# Reading a minibinder's interface with a phage tail assembly chaperone

The surface we are looking at is built mostly from two helical stretches of the target and a loop following the first. Methionine, leucine, valine and phenylalanine side chains make an oily patch, with charged and polar groups around its rim. The target is a phage tail assembly chaperone from Pseudacidovorax, possibly just one domain of it.

Target sequence: MAKFRLKAAPTFDAAVKIPLPGGEVGEIVFTFRHRTKAELDAFMARLQTLTDPEAILEMASGWDLEEPFTIENVVVLLDNHYAAPRQVVDVYVSQLFQAKEKNSASSPLH

Starting binder, 79 residues: GKEKAIKELLKIFEEVEDEMDDDTREEMIELFEDFVEAAEDGDSVDSDKFRYGFVKLLMFFRFHGPEMQPELLEIYQNQ

Structure prediction before any mutation:
């Protein structure tokens, strides 16, 4: 059980499930950037100025892949996995609003 | 407020529904229905549900659907 803090931690981890070729599902654990409501509003006002890889770098600061979390490697992810940006965004928004979601086996309460 | 937002969103959906494949359109419809349900609840305590529904729609159009995010952002900012 996590200790309650009045101000949320600057980041949180959440698993993102990404469909793989052949029908399997892969999983990446992202380190997401917490945003207050005001910070989220400011981010959304800028979204149309960002490419998809840039937006992902604004939502997260890391992942659990072997490759470093860089814009170049995020581009590789998006080029190889057409559903990745959608899945990342859906998890990020759900987690910021603390919405109930279907759990994977490795998705503890975050 | 919320009735105006619903009417403006319906106009946007009518303009773009033919531009989507069936799966994407179904997702949009589900998100819109969730948003309308939250808006019709009518309670001040539901402001976070209304906000969550709208943010999901805005992100949907930015990352999943037709390029209507600027129009949605304007509606959102006027709430």
């Amino acid at each position: 059980m996590a200790k309650f803090r009045l101000k949320a931690a600057p980041t949180f981890d959440a698993a993102v499930k990404i469909p793989l070729p052949g029908g399997e599902v892969g999983e990446i654990v992202f380190t997401f950037r917490h945003r207050t409501k005001a910070e989220l509003d400011a981010f959304m006002a800028r979204l149309q100025t960002l490419t998809d890889p840039e937006a992902i770098l604004e939502m997260a600061s890391g992942w659990d892949l072997e490759e470093p979390f860089t814009i170049e490697n995020v581009v590789v992810l998006l080029d190889n996995h057409y559903a990745a940006p959608r899945q990342v965004v859906d998890v990020y928004v759900s987690q910021l609003f603390q919405a109930k979601e279907k759990n994977s086996a490795s998705s503890p309460l975050h | 407020g919320k009735e105006k937002a619903i009417k403006e969103l319906l106009k946007i959906f009518e303009e773009v529904e033919d531009e989507m494949d069936d799966d994407t359109r179904e997702e949009m419809i589900e998100l819109f229905e969730d948003f309308v349900e939250a808006a019709e609840d009518g309670d001040s305590v539901d402001s976070d549900k209304f906000r969550y529904g709208f943010v999901k729609l805005l992100m949907f159009f930015r990352f999943h659907g037709p390029e209507m995010q600027p129009e949605l952002l304007e509606i959102y900012q006027n709430q």

Every structure and outcome here is computed, from predicted models judged at the interface, and nothing is measured. Each variant is built on the running best and compared with it.

The binder lays its third helix across the target's Met44, Leu47, Val89, Val93 and Phe97. Its fourth helix runs past the target's Asp41, Ala45 and Gln48, and its second reaches toward the target's Arg86.

## The third helix and its neighbours

We begin with Y52D/R62D/F63Y. The binder's Tyr52 rests on the target's Val93, Ser94, Phe97 and Ala99. Its Arg62 lies against target Leu47, hydrogen-bonds to the backbone of Leu47 and Leu50, and forms a salt bridge with Asp52. Its Phe63 touches target Leu47, Asp52, Ala55 and Val89.

Predicted affinity decreases sharply, and the binder has no reliable placement. Losing an aromatic contact and reversing a paired charge could both be costly, but we cannot divide the blame.

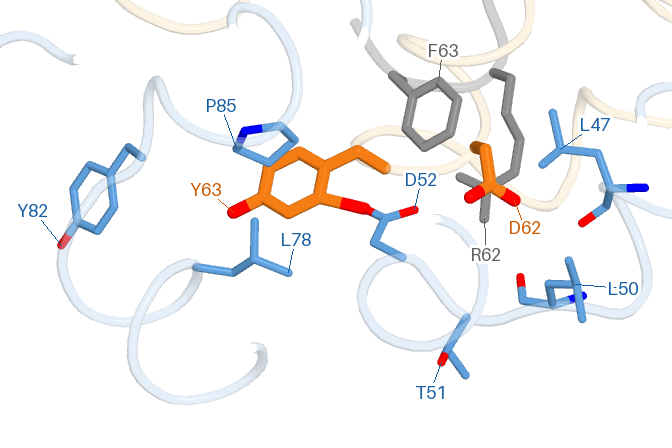
F63Y and R62D near the target's Leu47, Leu50 and Asp52, with old side chains in gray, new ones in orange and target residues in blue. In every panel, a dashed line is a polar contact in that particular model; the description keeps to bonds found in a majority of the models.

Next comes Y76F. The binder's Tyr76 leans on the target's Asp41 and Met44 and hydrogen-bonds to Asp41. The modelled interaction is essentially unchanged, and we keep the starting design. Phenylalanine retains the Met44 contact without the hydrogen bond, which suggests that the hydroxyl contributes little here.

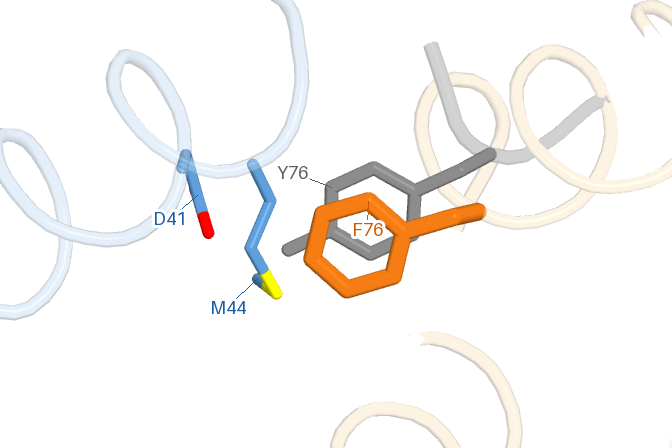
Y76F beside the target's Asp41 and Met44.

Now take R62I, replacing the binder arginine that holds the target's loop backbone and Asp52. This is expected to hurt, and the model cannot settle on a binding position. Isoleucine has neither a charge nor side-chain hydrogen-bond donors, so it presumably cannot satisfy this polar site.

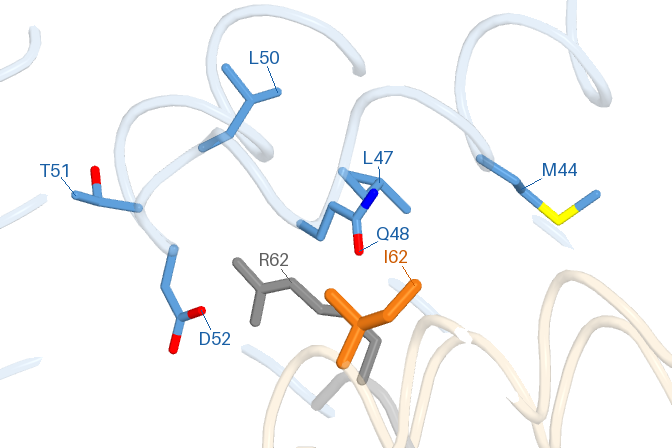
R62I with the target's Leu47, Leu50 and Asp52.

In E27T/R51F/L73V, three helices change together. The binder's Glu27 pairs with target Arg86, though it also sits near the like-charged Asp90. Its Arg51 touches target Lys37 and Phe97, bonds to the Lys37 backbone and forms a salt bridge with Asp41. Its Leu73 rests on target Ala45.

The modelled interaction gets weaker. Thr27 hydrogen-bonds to the target's Arg86, Phe51 meets its Lys37, Leu40 and Phe97, and Val73 only grazes the surface. Lost salt bridges and a looser fourth helix are both plausible causes.

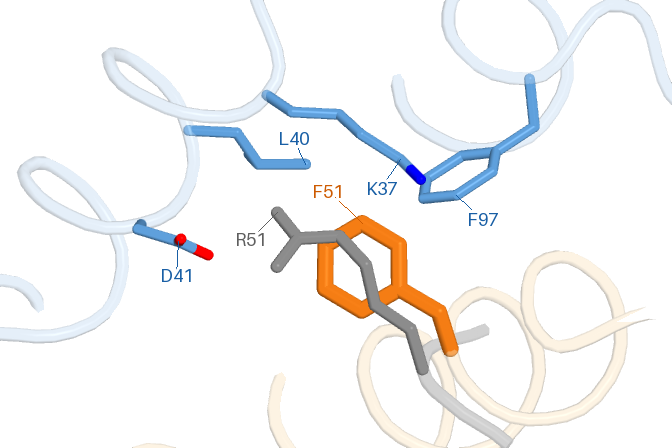
R51F among the target's Lys37, Leu40, Asp41 and Phe97.

## The hydrophobic centre and its rim

With M59I we move to the middle, where the binder's Met59 contacts the target's Met44, Leu47, Val89 and Val93. Predicted affinity increases, and this becomes the running best.

Ile59 sits against target Arg86, Val89 and Val93. The binder's Phe63 now reaches Arg86 too, and its Gln69 meets target Gln48, although its Arg51 lets go of Lys37. A compact, branched side chain may seat the helix better than flexible methionine does.

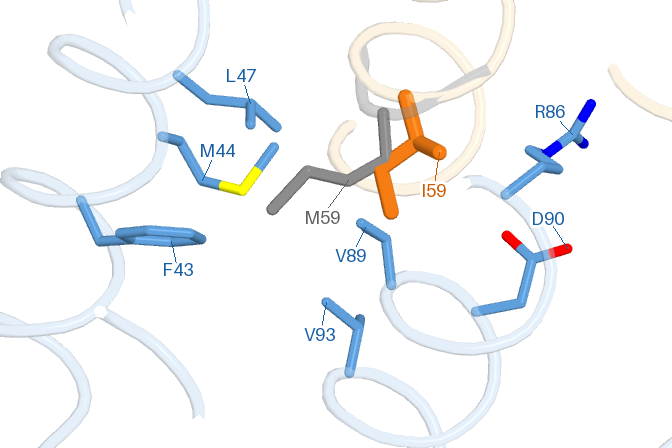
M59I amid the target's Met44, Leu47, Arg86, Val89 and Val93.

R62E changes the binder arginine paired with target Asp52 and the nearby backbone. Here the modelled interaction gets much weaker. Glu62 still touches target Leu47, but it brings a negative charge close to Asp52, and the binder shifts. Repulsion probably adds to the loss of arginine's hydrogen bonds.

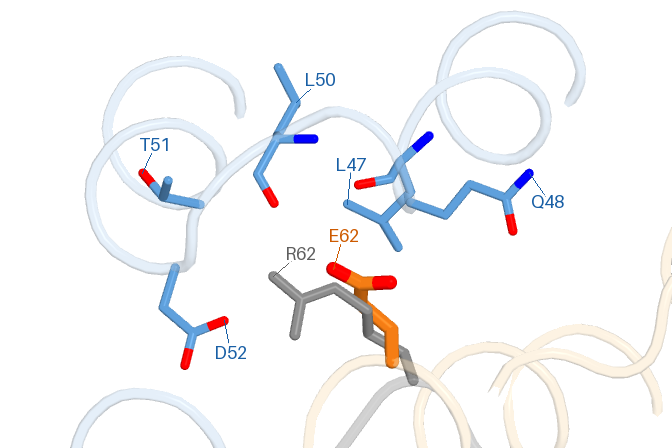
R62E near the target's Leu47, Leu50 and Asp52.

What about Y76K? In the running best, the binder's Tyr76 touches target Asp41 and hydrogen-bonds to it. Predicted affinity decreases. You might expect lysine to pair with the aspartate, but it finds no lasting partner, and the binder's Leu73 loses target Ala45. Since phenylalanine was tolerated earlier, the ring's bulk may matter more than polar bonding.

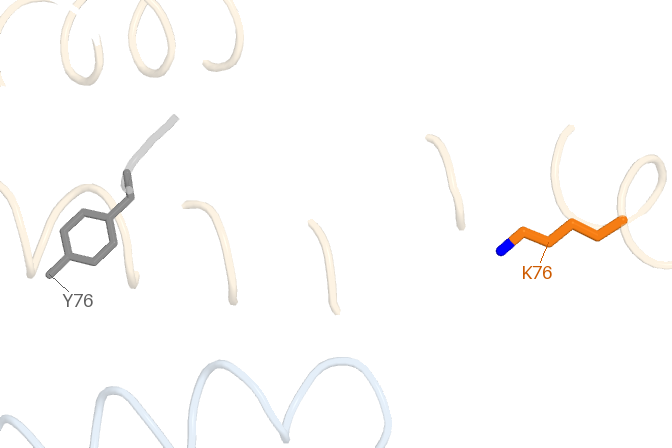
Y76K, with the old binder laid onto the new pose and no target residue near enough to be drawn.

E27Q/L31F/F63L surrounds the target's Arg86. The binder's Glu27 forms a salt bridge with it, Leu31 just brushes it, and Phe63 lies against it along with target Pro85 and Val89.

The combination is expected to hurt badly. Gln27 and Phe31 both touch that arginine, but Leu63 moves to target Asp52 and Ile56, and the binder's Ile59 loses target Val93. The central packing seems disturbed, though no single edit can be held responsible.

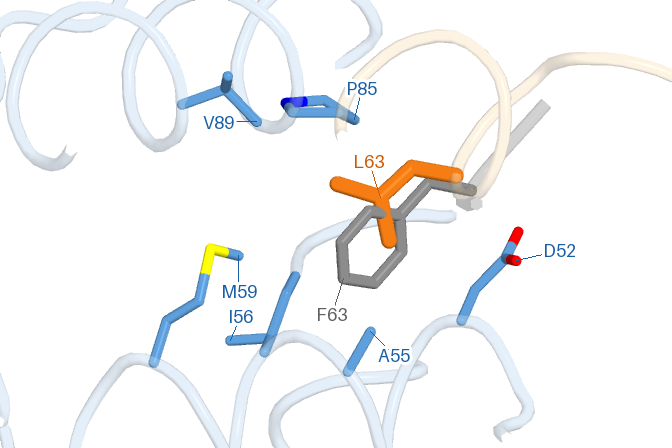
F63L, with the old binder laid onto the new pose, near the target's Asp52, Ile56, Pro85 and Val89.

D48A edits the other end of the third helix, where the binder's Asp48 makes a salt bridge with target Lys37. The modelled interaction gets stronger, so we carry Ala48 forward alongside Ile59.

The alanine itself only skims target Phe97, but the binder's Arg51 recovers its contact and backbone hydrogen bond with Lys37. An exposed salt bridge can be worth little, and removing this one may let a neighbour settle more favorably.

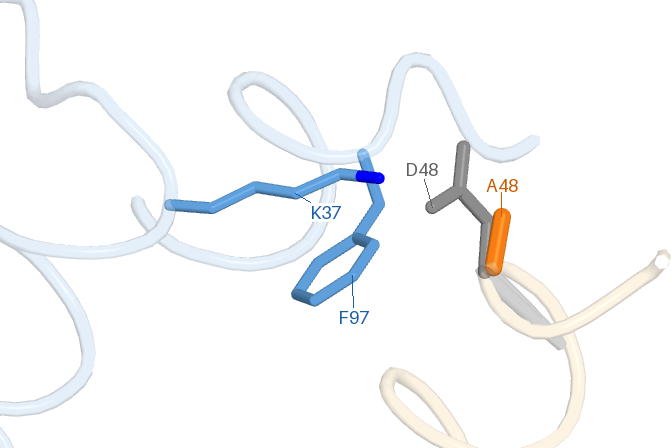
D48A beside the target's Lys37 and Phe97.

## Around the target's Met44 and Ala45

Consider L73Y, at the binder leucine that rests on target Ala45. Predicted affinity decreases steeply. Tyr73 reaches both Met44 and Ala45 on the target, while the binder's Arg51 loses its bond to Lys37 and its Ile59 leaves Arg86. The large ring probably pries other parts of the interface out of position.

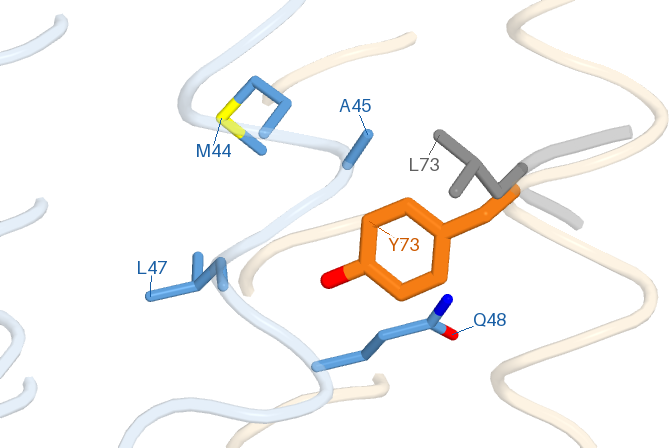
L73Y against the target's Met44 and Ala45.

Then we have T24D/V55F/L73I. The binder's Thr24 has no consistent target partner, its Val55 sits on target Met44, Val93 and Phe97, and its Leu73 touches target Ala45. The modelled interaction is far weaker. No dependable arrangement of the complex emerges, so there are no contacts to tell us why.

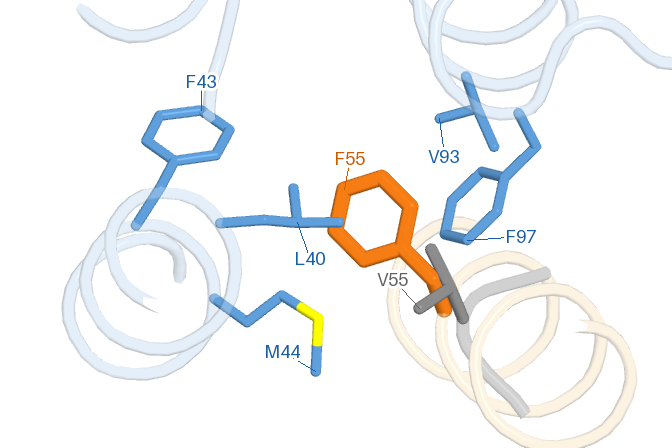
V55F with the target's Leu40, Phe43, Met44, Val93 and Phe97.

V55F alone enlarges the binder side chain that sits on target Met44, Val93 and Phe97. This is expected to hurt a great deal. The ring contacts target Leu40, Phe43, Met44 and Val93, but no longer Phe97. The binder's Arg51 loses its backbone bond to target Lys37 and ends up near that lysine's positive charge. In this setting, the ring seems to fit at its neighbours' expense.

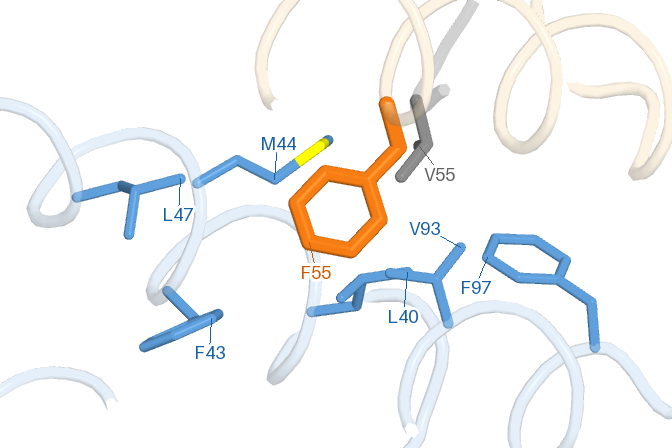
V55F among the target's Leu40, Phe43, Met44, Leu47 and Val93.

T24D/G42S/V55F combines that same replacement of the central valine with edits at the binder's Thr24 and loop residue Gly42, neither of which holds the target. Predicted affinity increases, and all three edits enter the running best.

Asp24 and Ser42 make no regular target contact either. Phe55 now lies against target Leu40, Asp41, Met44, Val93 and Phe97. The binder's Asp46 gains a backbone hydrogen bond to target Lys37, its Ala48 settles on Phe97, and its Ile59 reaches Met44. Perhaps the outlying edits adjust the binder so that the ring sits differently, but the contacts do not show how, and the credit belongs to the set.

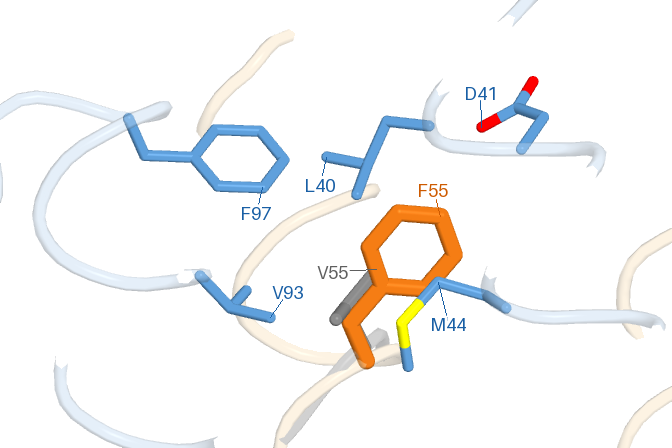
V55F alongside the target's Leu40, Asp41, Met44, Val93 and Phe97.

## Along the edges of the third and fourth helices

K56R exchanges one positive side chain for another at a binder position with no stable target contact. Predicted affinity holds level, and Lys56 stays. The arginine finds no lasting partner either, which likely explains the indifference.

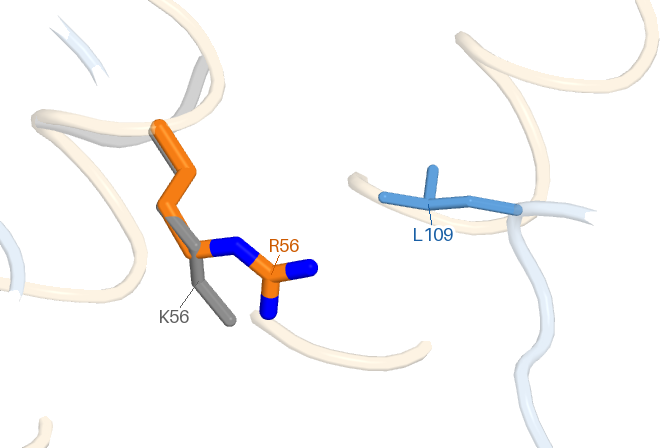
R56 replacing lysine in the K56R edit, shown with the target's Leu109.

L73I, on its own, reshapes the binder side chain resting on target Ala45. We see no appreciable change in the modelled interaction, so the running best stands. Isoleucine keeps that contact, as we might expect from a side chain of the same size and chemistry.

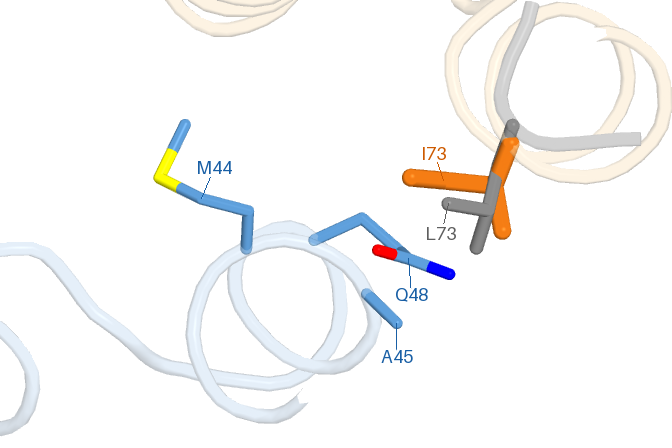
L73I near the target's Met44, Ala45 and Gln48.

R62F/Y76H replaces the binder's Arg62, bonded to the target's loop backbone and Asp52, and its Tyr76, bonded to target Asp41. The modelled interaction weakens greatly. Phe62 touches target Leu47 and Gln48 without making polar bonds, and His76 has no firm hold on the target. Losing the arginine fits the earlier results, although the histidine may contribute.

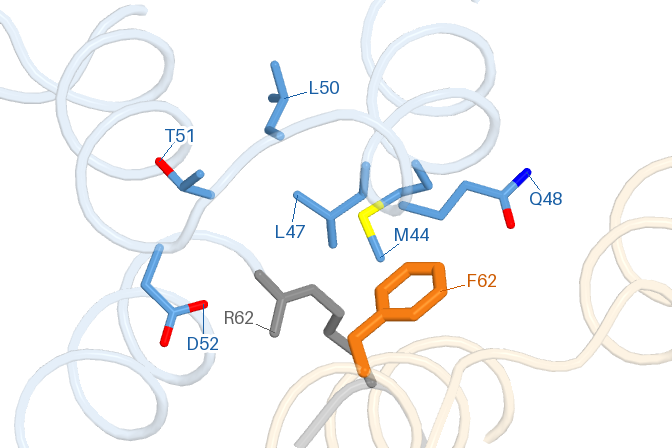
R62F with the target's Leu47, Gln48, Leu50 and Asp52.

In P70S/L73I, the binder's Pro70 starts out against target Gln48, and its Leu73 against target Ala45. The pair is expected to help, and we keep both edits.

Ser70 hydrogen-bonds to target Gln48, and Ile73 touches both Ala45 and Gln48, although the binder's Phe55 gives up target Val93. Because L73I alone made no real difference, the gain probably comes from the serine, by itself or in cooperation with isoleucine.

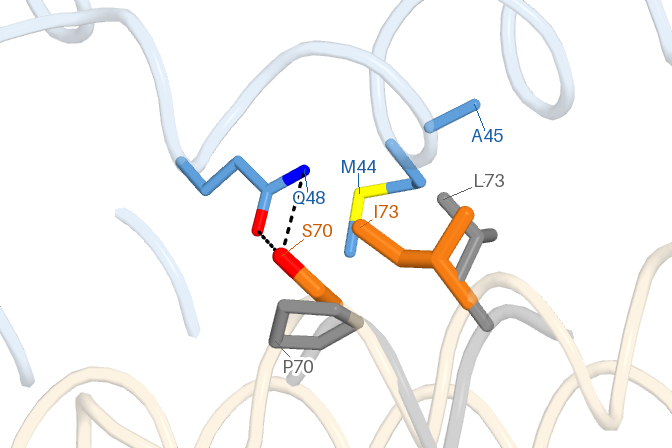
P70S and L73I beside the target's Met44, Ala45 and Gln48.

## The whole interface

That variant is the best overall, carrying T24D/G42S/D48A/V55F/M59I/P70S/L73I. Its interface is modelled with confidence, and its predicted affinity is far above that of the starting design.

Final binder: GKEKAIKELLKIFEEVEDEMDDDDREEMIELFEDFVEAAEDSDSVDSAKFRYGFFKLLIFFRFHGPEMQSELIEIYQNQ

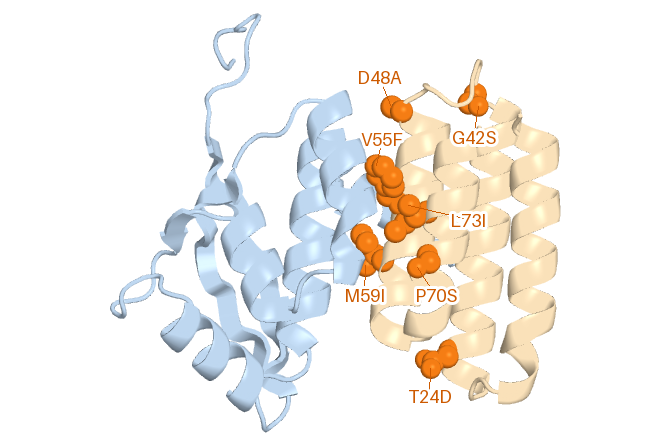
The final complex, with the target in pale blue, the binder in pale orange and side chains that differ from the start as orange spheres.

So what does this target want? The predictions favor a hydrophobic face on the binder's third helix, with Tyr52, Phe55, Leu58, Ile59 and Phe63 covering the target's Met44, Val89, Val93 and Phe97. Isoleucine is preferred to methionine at binder position 59. Phenylalanine at 55 is favored only in company with Asp24 and Ser42, and is strongly disfavored alone.

At the rim, the clearest preference is for the binder's Arg62, which meets both the target's loop backbone and its Asp52. The best model also keeps binder Arg51 at target Lys37 and Asp41, and binder Glu27 at target Arg86, though neither is tested alone. Alanine is favored over aspartate at binder position 48. On the fourth helix, the models favor serine at 70 facing target Gln48, a medium aliphatic side chain at 73, and tyrosine or phenylalanine at 76.

The predictions steer us away from acidic or hydrophobic replacements for the binder's Arg62, a bulky ring at 73 and lysine at 76. Above all, they favor side chains that fit while leaving their neighbours seated on the target.